Mutating a nanobody against the repressor RspR

A phenylalanine on one of the target's helices lay at the heart of this site, with arginines close by and nanobody side chains gathered around its ring. The target was RspR, a helix-turn-helix transcriptional repressor from actinomycetes. All structures and binding outcomes here were predicted by computation, and none was measured.

Target sequence: MADPGTQPTARADVTAHIRTAILNGEFAPHQRLIEADLTDQFGASRAAVRTALLTLSGEGLIERLPNRGARVRAISVEEAVEIVEVRVRLESLVARKAAEAVTDEEAAELEELRERIQSAVAASDLGTYAATHQELDRTVRRISRHATATQLLERLQAQSARHQFRLGFLPGRAATSAPEHIAIIDAIIARDPDAAEAATRAHLEGVLTLLRTLG

Starting nanobody: QVQLQESGGGLEQAGDSLRLSCAASGLISGGGGMGWFRQAPGKEREFVAYIDTVDGGTYYTNSVKGRFTISRDNAKNTVYLQMNSLKPEDTAVYYCARLVITYYGGYDSEYSYWGQGTQVTVSS

Predicted structure:
């Protein structure tokens, strides 16, 4: 008899599934998370759920409650602004390190991303633009070879992801931000750490300005 | 399984109004955000409107702002697109979507849920 296949949810991924439910509003801000419900919903052991809740608490997405409960954190616009203020420093360092470390092969990857950004904006393809922007962020962090900053940035981005997502729908946002991303790419390809840092700071200061309009 | 079903498309004259509906069923009913996208012949699918499930915020592409209104009825798990002052340029297949937000703050079109589409044709 052929095996019926793997479960859609692997127990090692229960943290990721709960994180996704929080980001997408399936678990609403302030919603109480009960271990028994999560084990049933995700088909995971109580130990796996407890580990997931501990991880998510460390990421700042939930808060622990007395009596073995947890609650989804409501990330305010004010807190999102504070998160991005920290990101300005870390992302600028990452861009500088990337400009110092980039290889010719990695520069070719960045050039391809540059072309995809231009094409997506010209076609008004917000989905491809958003996906390419995400790939750019991952690529720059990998090129930087700065594991500590990368780890911290991943934690901070999870907390601000919902607010960042909303910015992507502001009219004209892609047309405004695309030249900013291209400036970062060009500085890294040119191996100019000061320019890479400055371009990254300028971009994220623009993000801060827009984020404050959501408040 | 998440299922999205659009309805309300049709043939209209320029200046007329039309209301599209998107009924959602399955695991994500009432959660997350819903959006409308459209695809004209020979063109890429483009963003039209989005409504956020947490604060009810609405977002529109520039070409429809002031003419289209997105709204939702949580009790019915239904999202609406009211299209006023229709133009021939609005002719397209309209898709309802439930976007899956990534932790980088974007969305993944491949892992998001899409309806089958409903045709809107606007004649001059």

Numbering runs sequentially along each chain, with no antibody scheme. The target's Phe165 and Phe169 formed an aromatic patch beside Arg162 and Arg166, flanked by the Asn24 region and the helix carrying Gln134. Each nanobody mutant was compared with the template, meaning the best design up to that point.

Binding after Leu99His was predicted to be much weaker. Leu99, in CDR3, had rested against the target's Phe165 and Phe169, and the mutant found no reliable pose. A polar imidazole was probably a poor substitute for leucine against those rings.

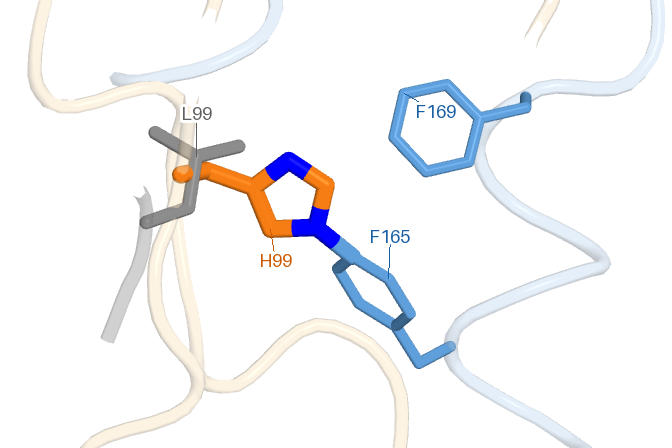
Leu99His beside target Phe165 and Phe169, with the old side chain gray, the new one orange and target residues blue, as in all close-ups. Dashes in these pictures mark polar contacts in a single prediction; the text counts only contacts that most of the models share.

Between the template and the Tyr50Met mutant, the better predicted binder was by far the mutant. This CDR2 position touched the target's Phe165 and Phe169 both before and after, so the contacts alone did not explain the gain. Flexible methionine may have fitted the rings more comfortably than tyrosine. Nanobody Glu44 also drew away from the like charge of target Asp125, although Tyr59 lost its hydrogen bond to target Arg166. This mutant became the template.

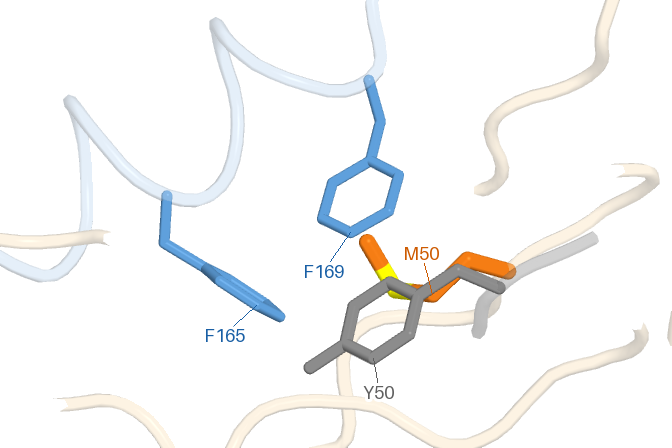
Tyr50Met with target Phe165 and Phe169.

Introduced into the template, Ile28Val + Asp55Gly + Tyr107Gly produced a large loss in predicted binding. Ile28 had touched the target's Glu26, Asp55 had paired with Arg166, and Tyr107 had covered Gly127, Phe165 and Phe169 while hydrogen bonding to the Gly127 backbone. No convincing pose remained. Removing the tyrosine ring looked the most costly change, but it was not tested alone.

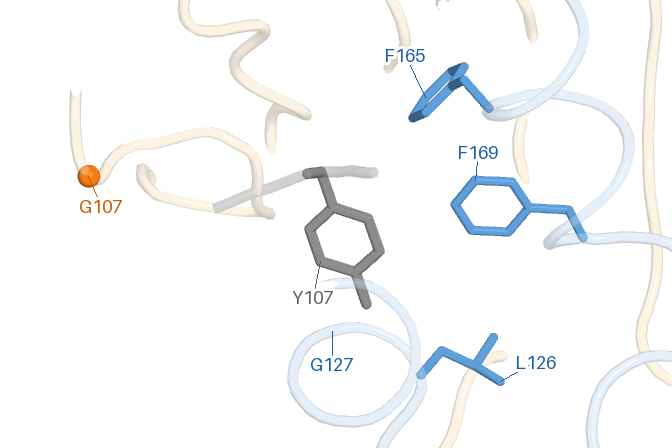
Tyr107Gly overlaid on the template's pose, with target Leu126, Gly127, Phe165 and Phe169.

Gly33Lys + Thr102Ser + Gly105Glu greatly weakened modelled binding, leaving the nanobody without a settled position. Gly33 and Thr102 had only grazed the target, whereas Gly105 had made a main-chain hydrogen bond with its Phe165. Glutamate may have crowded that close approach, and lysine may have been repelled by the target's arginines.

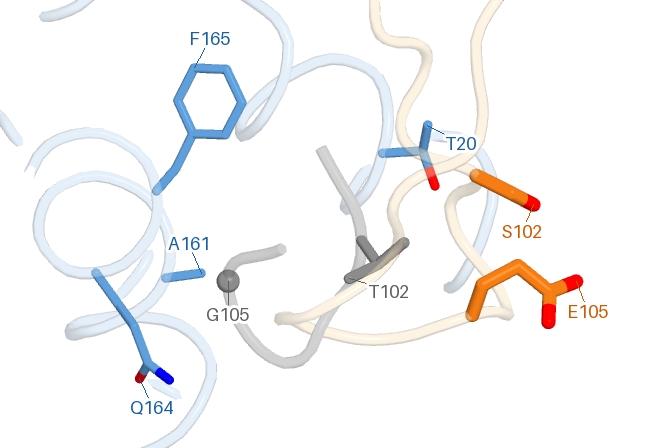
Gly105Glu and Thr102Ser overlaid on the template's pose, near target Ala161, Gln164 and Phe165.

According to the model, Gly30Ser + Thr102Glu + Tyr103Arg probably lowered affinity sharply. Gly30 and Thr102 had been marginal, but Tyr103 had lain against the target's Arg19, Gln157 and Ala158 and bonded to the Glu154 backbone. The mutant could not be placed with confidence, perhaps because an arginine facing Arg19 replaced a well-seated ring.

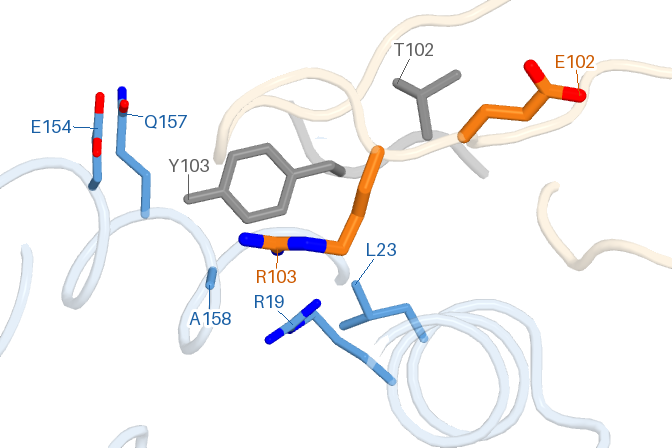
Tyr103Arg and Thr102Glu with target Arg19, Glu154, Gln157 and Ala158.

Predicted binding after Asp52Lys was far weaker. Asp52, in CDR2, had formed salt bridges with the target's Arg162 and Arg166. Reversing its charge presumably turned attraction into repulsion, and no dependable pose emerged.

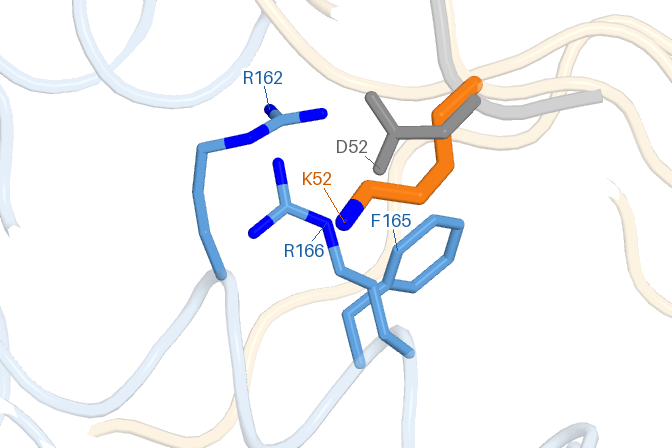
Asp52Lys overlaid on the template's pose, with target Arg162, Phe165 and Arg166.

Of the template and the Val54Asp mutant, the template was the much better predicted binder. Valine had packed against the target's Pro29 and Arg162. Aspartate gave up that packing for salt bridges to Arg162 and Arg166, while Gly32 lost a backbone hydrogen bond to target Asn24 and Arg98 gained one. Since Asp52 and Asp55 already served those arginines, further charge may have added too little to repay the lost nonpolar contact.

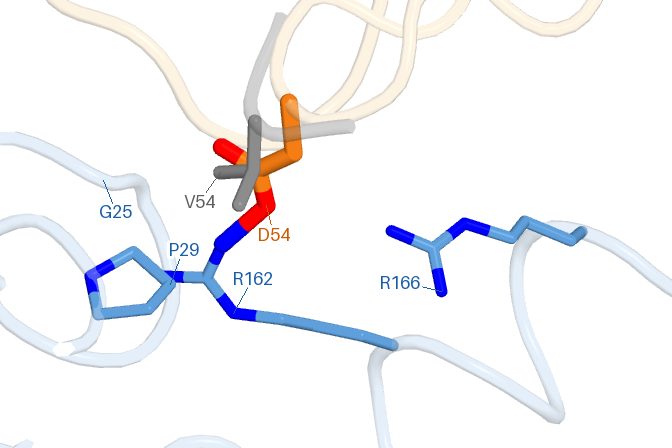
Val54Asp with target Gly25, Pro29, Arg162 and Arg166.

Placed in the template, Gly32Ile + Ile101Gly + Gly105Ser caused a steep loss in computed binding, with no trustworthy pose. Gly32 and Ile101 had made backbone hydrogen bonds to the target's Asn24, and Gly105 to Phe165. Ile101 had also leaned on Arg162 and Phe165. The mutations removed that packing and added bulk where the backbone came close, and either could have mattered.

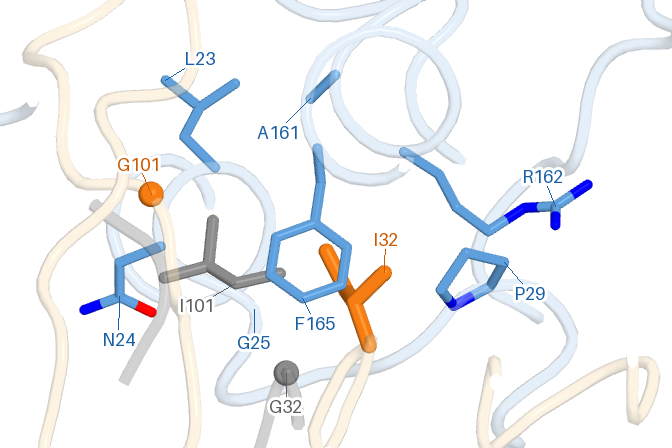
Ile101Gly and Gly32Ile with target Leu23, Asn24, Arg162 and Phe165.

Gly33Phe + Asp55Gly + Tyr104Glu left predicted binding about unchanged. Phe33 reached the target's Arg162, Phe165 and Arg166, and Glu104 kept the contact with Gln134 while adding a salt bridge to Arg138. Against that, the Asp55 bridge disappeared and Tyr103 lost part of its hold. Gains and losses may have cancelled, and Asp55 appeared dispensable in this setting. The template was retained.

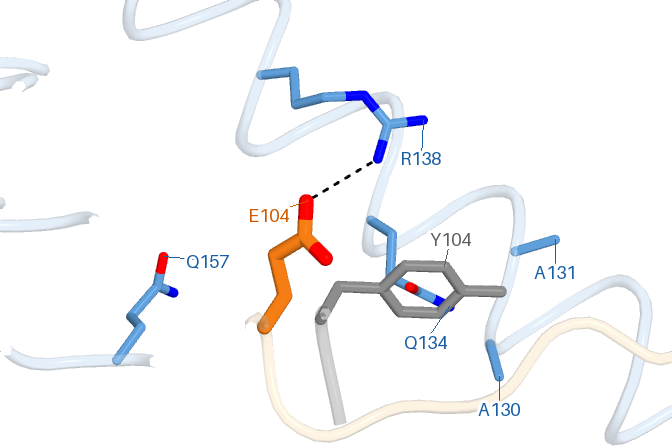
Tyr104Glu with target Gln134, Arg138 and Gln157.

In the model, Gly31Thr + Thr53Asp + Tyr103Lys probably reduced affinity severely. Gly31 and Thr53 had merely brushed the target near Asn24, while Tyr103 had been well engaged. As with arginine, a positive residue at 103 came with an unresolved pose, though neither substitution was tested separately.

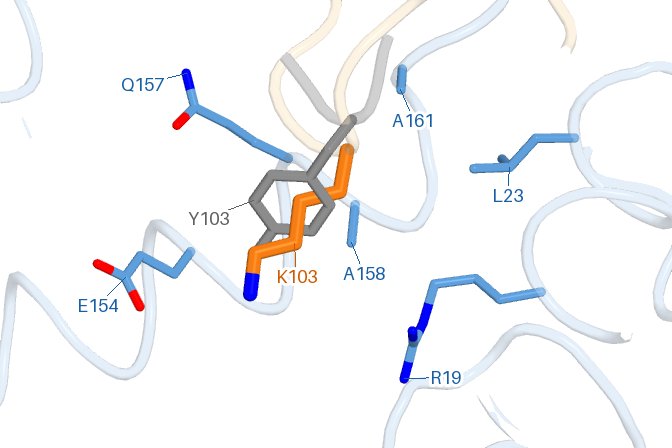
Tyr103Lys with target Arg19, Glu154, Gln157 and Ala158.

Binding after Gly105Tyr was computed to be much weaker, and the pose became uncertain. This mutation isolated the glycine whose backbone had bonded to the target's Phe165. Together with the glutamate and serine mutants, it suggested that this point in CDR3 lacked room for a side chain or needed glycine's conformational freedom.

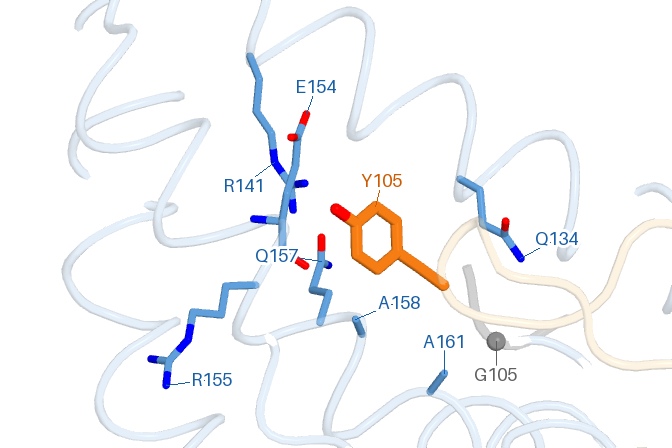
Gly105Tyr with target Gln134, Gln157, Ala158 and Ala161.

Comparing the template with the Tyr104Phe mutant, the predictions strongly preferred the template. Tyr104 had simply packed against the target's Gln134, so the contacts did not explain why removing its hydroxyl left no credible pose. Since glutamate had been tolerated, the position may have needed a polar tip more than a ring.

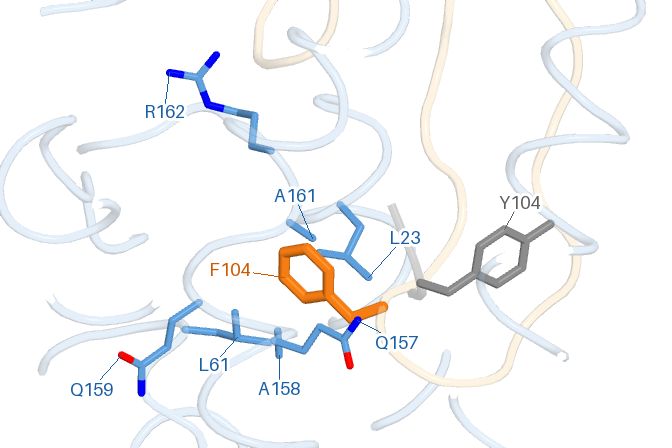
Tyr104Phe with target Gln157, Ala158, Ala161 and Arg162.

Added to the template, Ile101Phe brought a large drop in predicted binding. Isoleucine had fitted against the target's Arg162 and Phe165, with its backbone bonded to Asn24, and the mutant had no well-defined pose. A rigid ring was probably the wrong size or shape for that space.

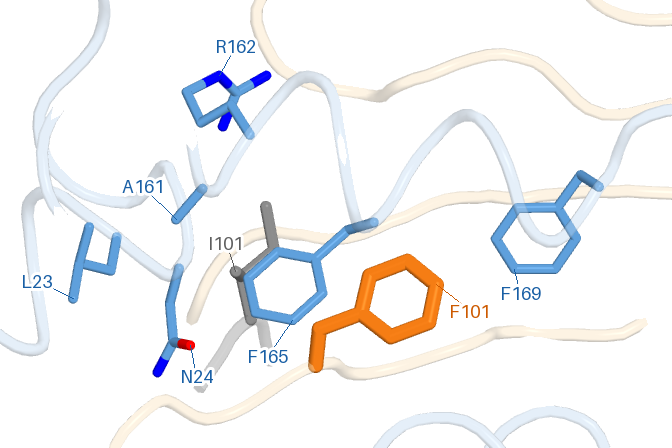
Ile101Phe with target Leu23, Asn24, Arg162 and Phe165.

Thr102Asn + Tyr104Gln + Tyr111Lys strengthened modelled binding. Where threonine had hardly touched the target, Asn102 hydrogen bonded to Gln134. Gln104 preserved the packing on Gln134 and added hydrogen bonds to its backbone and to Arg138. Position 111 made no lasting contact either way. The amides seemed well suited to this polar helix face, although no single mutation could be credited. All three passed into the template.

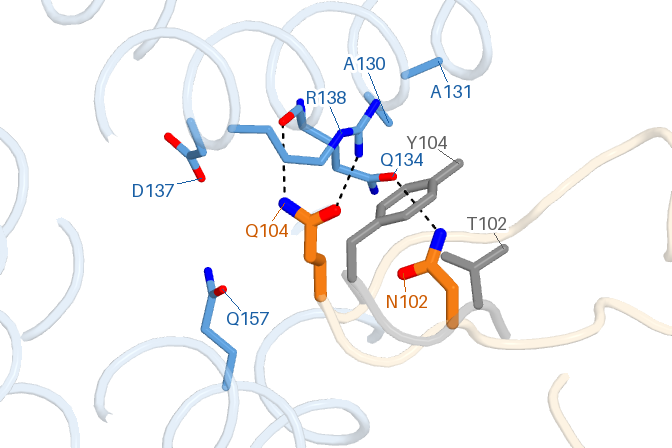
Tyr104Gln and Thr102Asn with target Gln134, Asp137, Arg138 and Gln157.

By the model's estimate, Gly33Asp + Asp55Thr + Gly106Phe probably raised affinity. Asp33 formed a salt bridge with the target's Arg162 and touched Phe165, while Thr55 gave up the bridge to Arg166. Phe106 packed against His133, Gln134 and Gln164, in a region glycine had barely reached. Gln104 lost its hydrogen bonds to Gln134 and Arg138, but the extra packing and relocated charge may together have outweighed that. This mutant became the template.

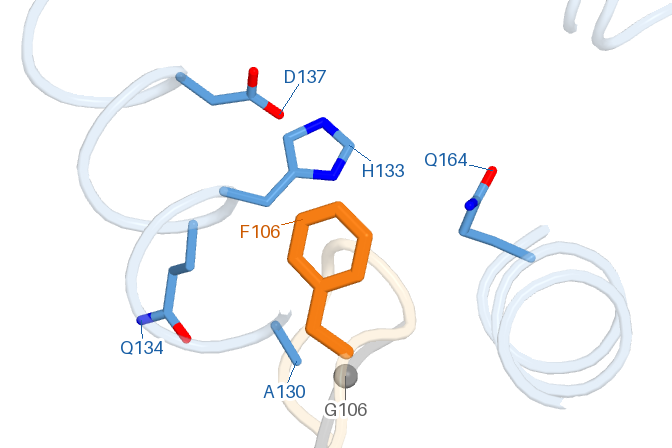
Gly106Phe with target His133, Gln134 and Gln164.

Predicted binding after Gly32Ile + Asp33Gly + Ile101Gly was far weaker. The mutant lost the new bridge to the target's Arg162 and the Ile101 packing on Leu23, Ala161 and Phe165, and had no reliable pose. Gly32Ile and Ile101Gly had again appeared together, so their effects could not be separated.

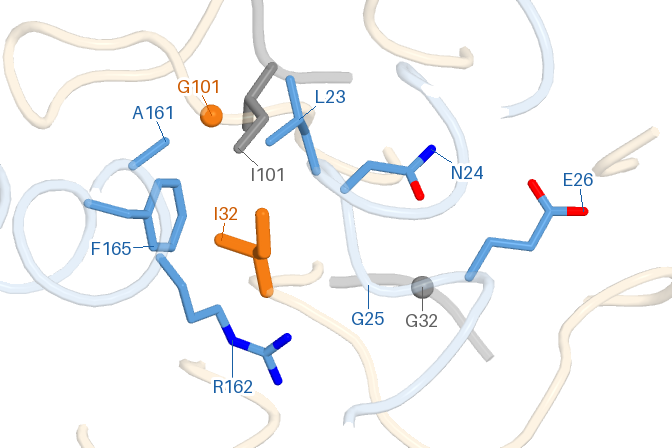
Ile101Gly and Gly32Ile with target Leu23, Asn24, Ala161 and Phe165.

Between the template and the Asp52Glu + Asn102Gln + Tyr107Asn mutant, the template was predicted to bind much better. Asp52 had bridged the target's Arg162 and Arg166, Asn102 had bonded to Gln134, and Tyr107 had covered Leu126, Gly127 and Phe169. The mutant could not be confidently positioned. Longer side chains may have overshot their partners, or losing the ring may have sufficed.

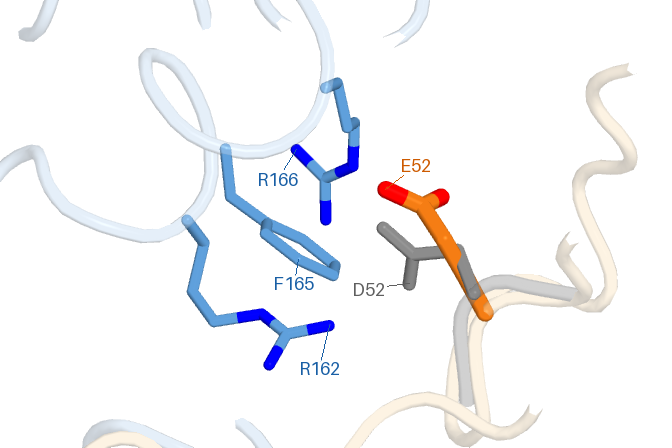
Asp52Glu overlaid on the template's pose, with target Arg162, Phe165 and Arg166.

The best design overall carried Gly33Asp + Tyr50Met + Asp55Thr + Thr102Asn + Tyr104Gln + Gly106Phe + Tyr111Lys. It was predicted to bind far better than the starting nanobody, with a confidently modelled interface.

Final nanobody: QVQLQESGGGLEQAGDSLRLSCAASGLISGGGDMGWFRQAPGKEREFVAMIDTVTGGTYYTNSVKGRFTISRDNAKNTVYLQMNSLKPEDTAVYYCARLVINYQGFYDSEKSYWGQGTQVTVSS

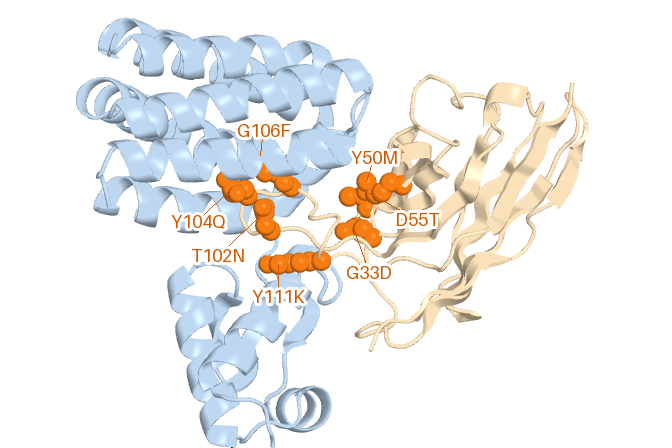
The final complex, with the target pale blue, the nanobody pale orange and side chains differing from the start as orange spheres.

The predictions favored well-fitted hydrophobic cover for the target's Phe165 and Phe169, supplied by nanobody Phe47, Met50, Tyr59, Leu99, Ile101 and Tyr107. They favored glycine at 105 for the backbone bond to Phe165, and aspartate at 52 facing Arg162 and Arg166, joined by Asp33 in the best design. On less isolated evidence, the target's Gln134 helix suited amides at 102 and 104 and a ring at 106, with Tyr103 lying along the Gln157 helix. The changes to avoid were positive charge at 52 and probably 103, histidine at 99, phenylalanine at 101 or 104, a side chain at 105, and trading Val54's packing for another acid.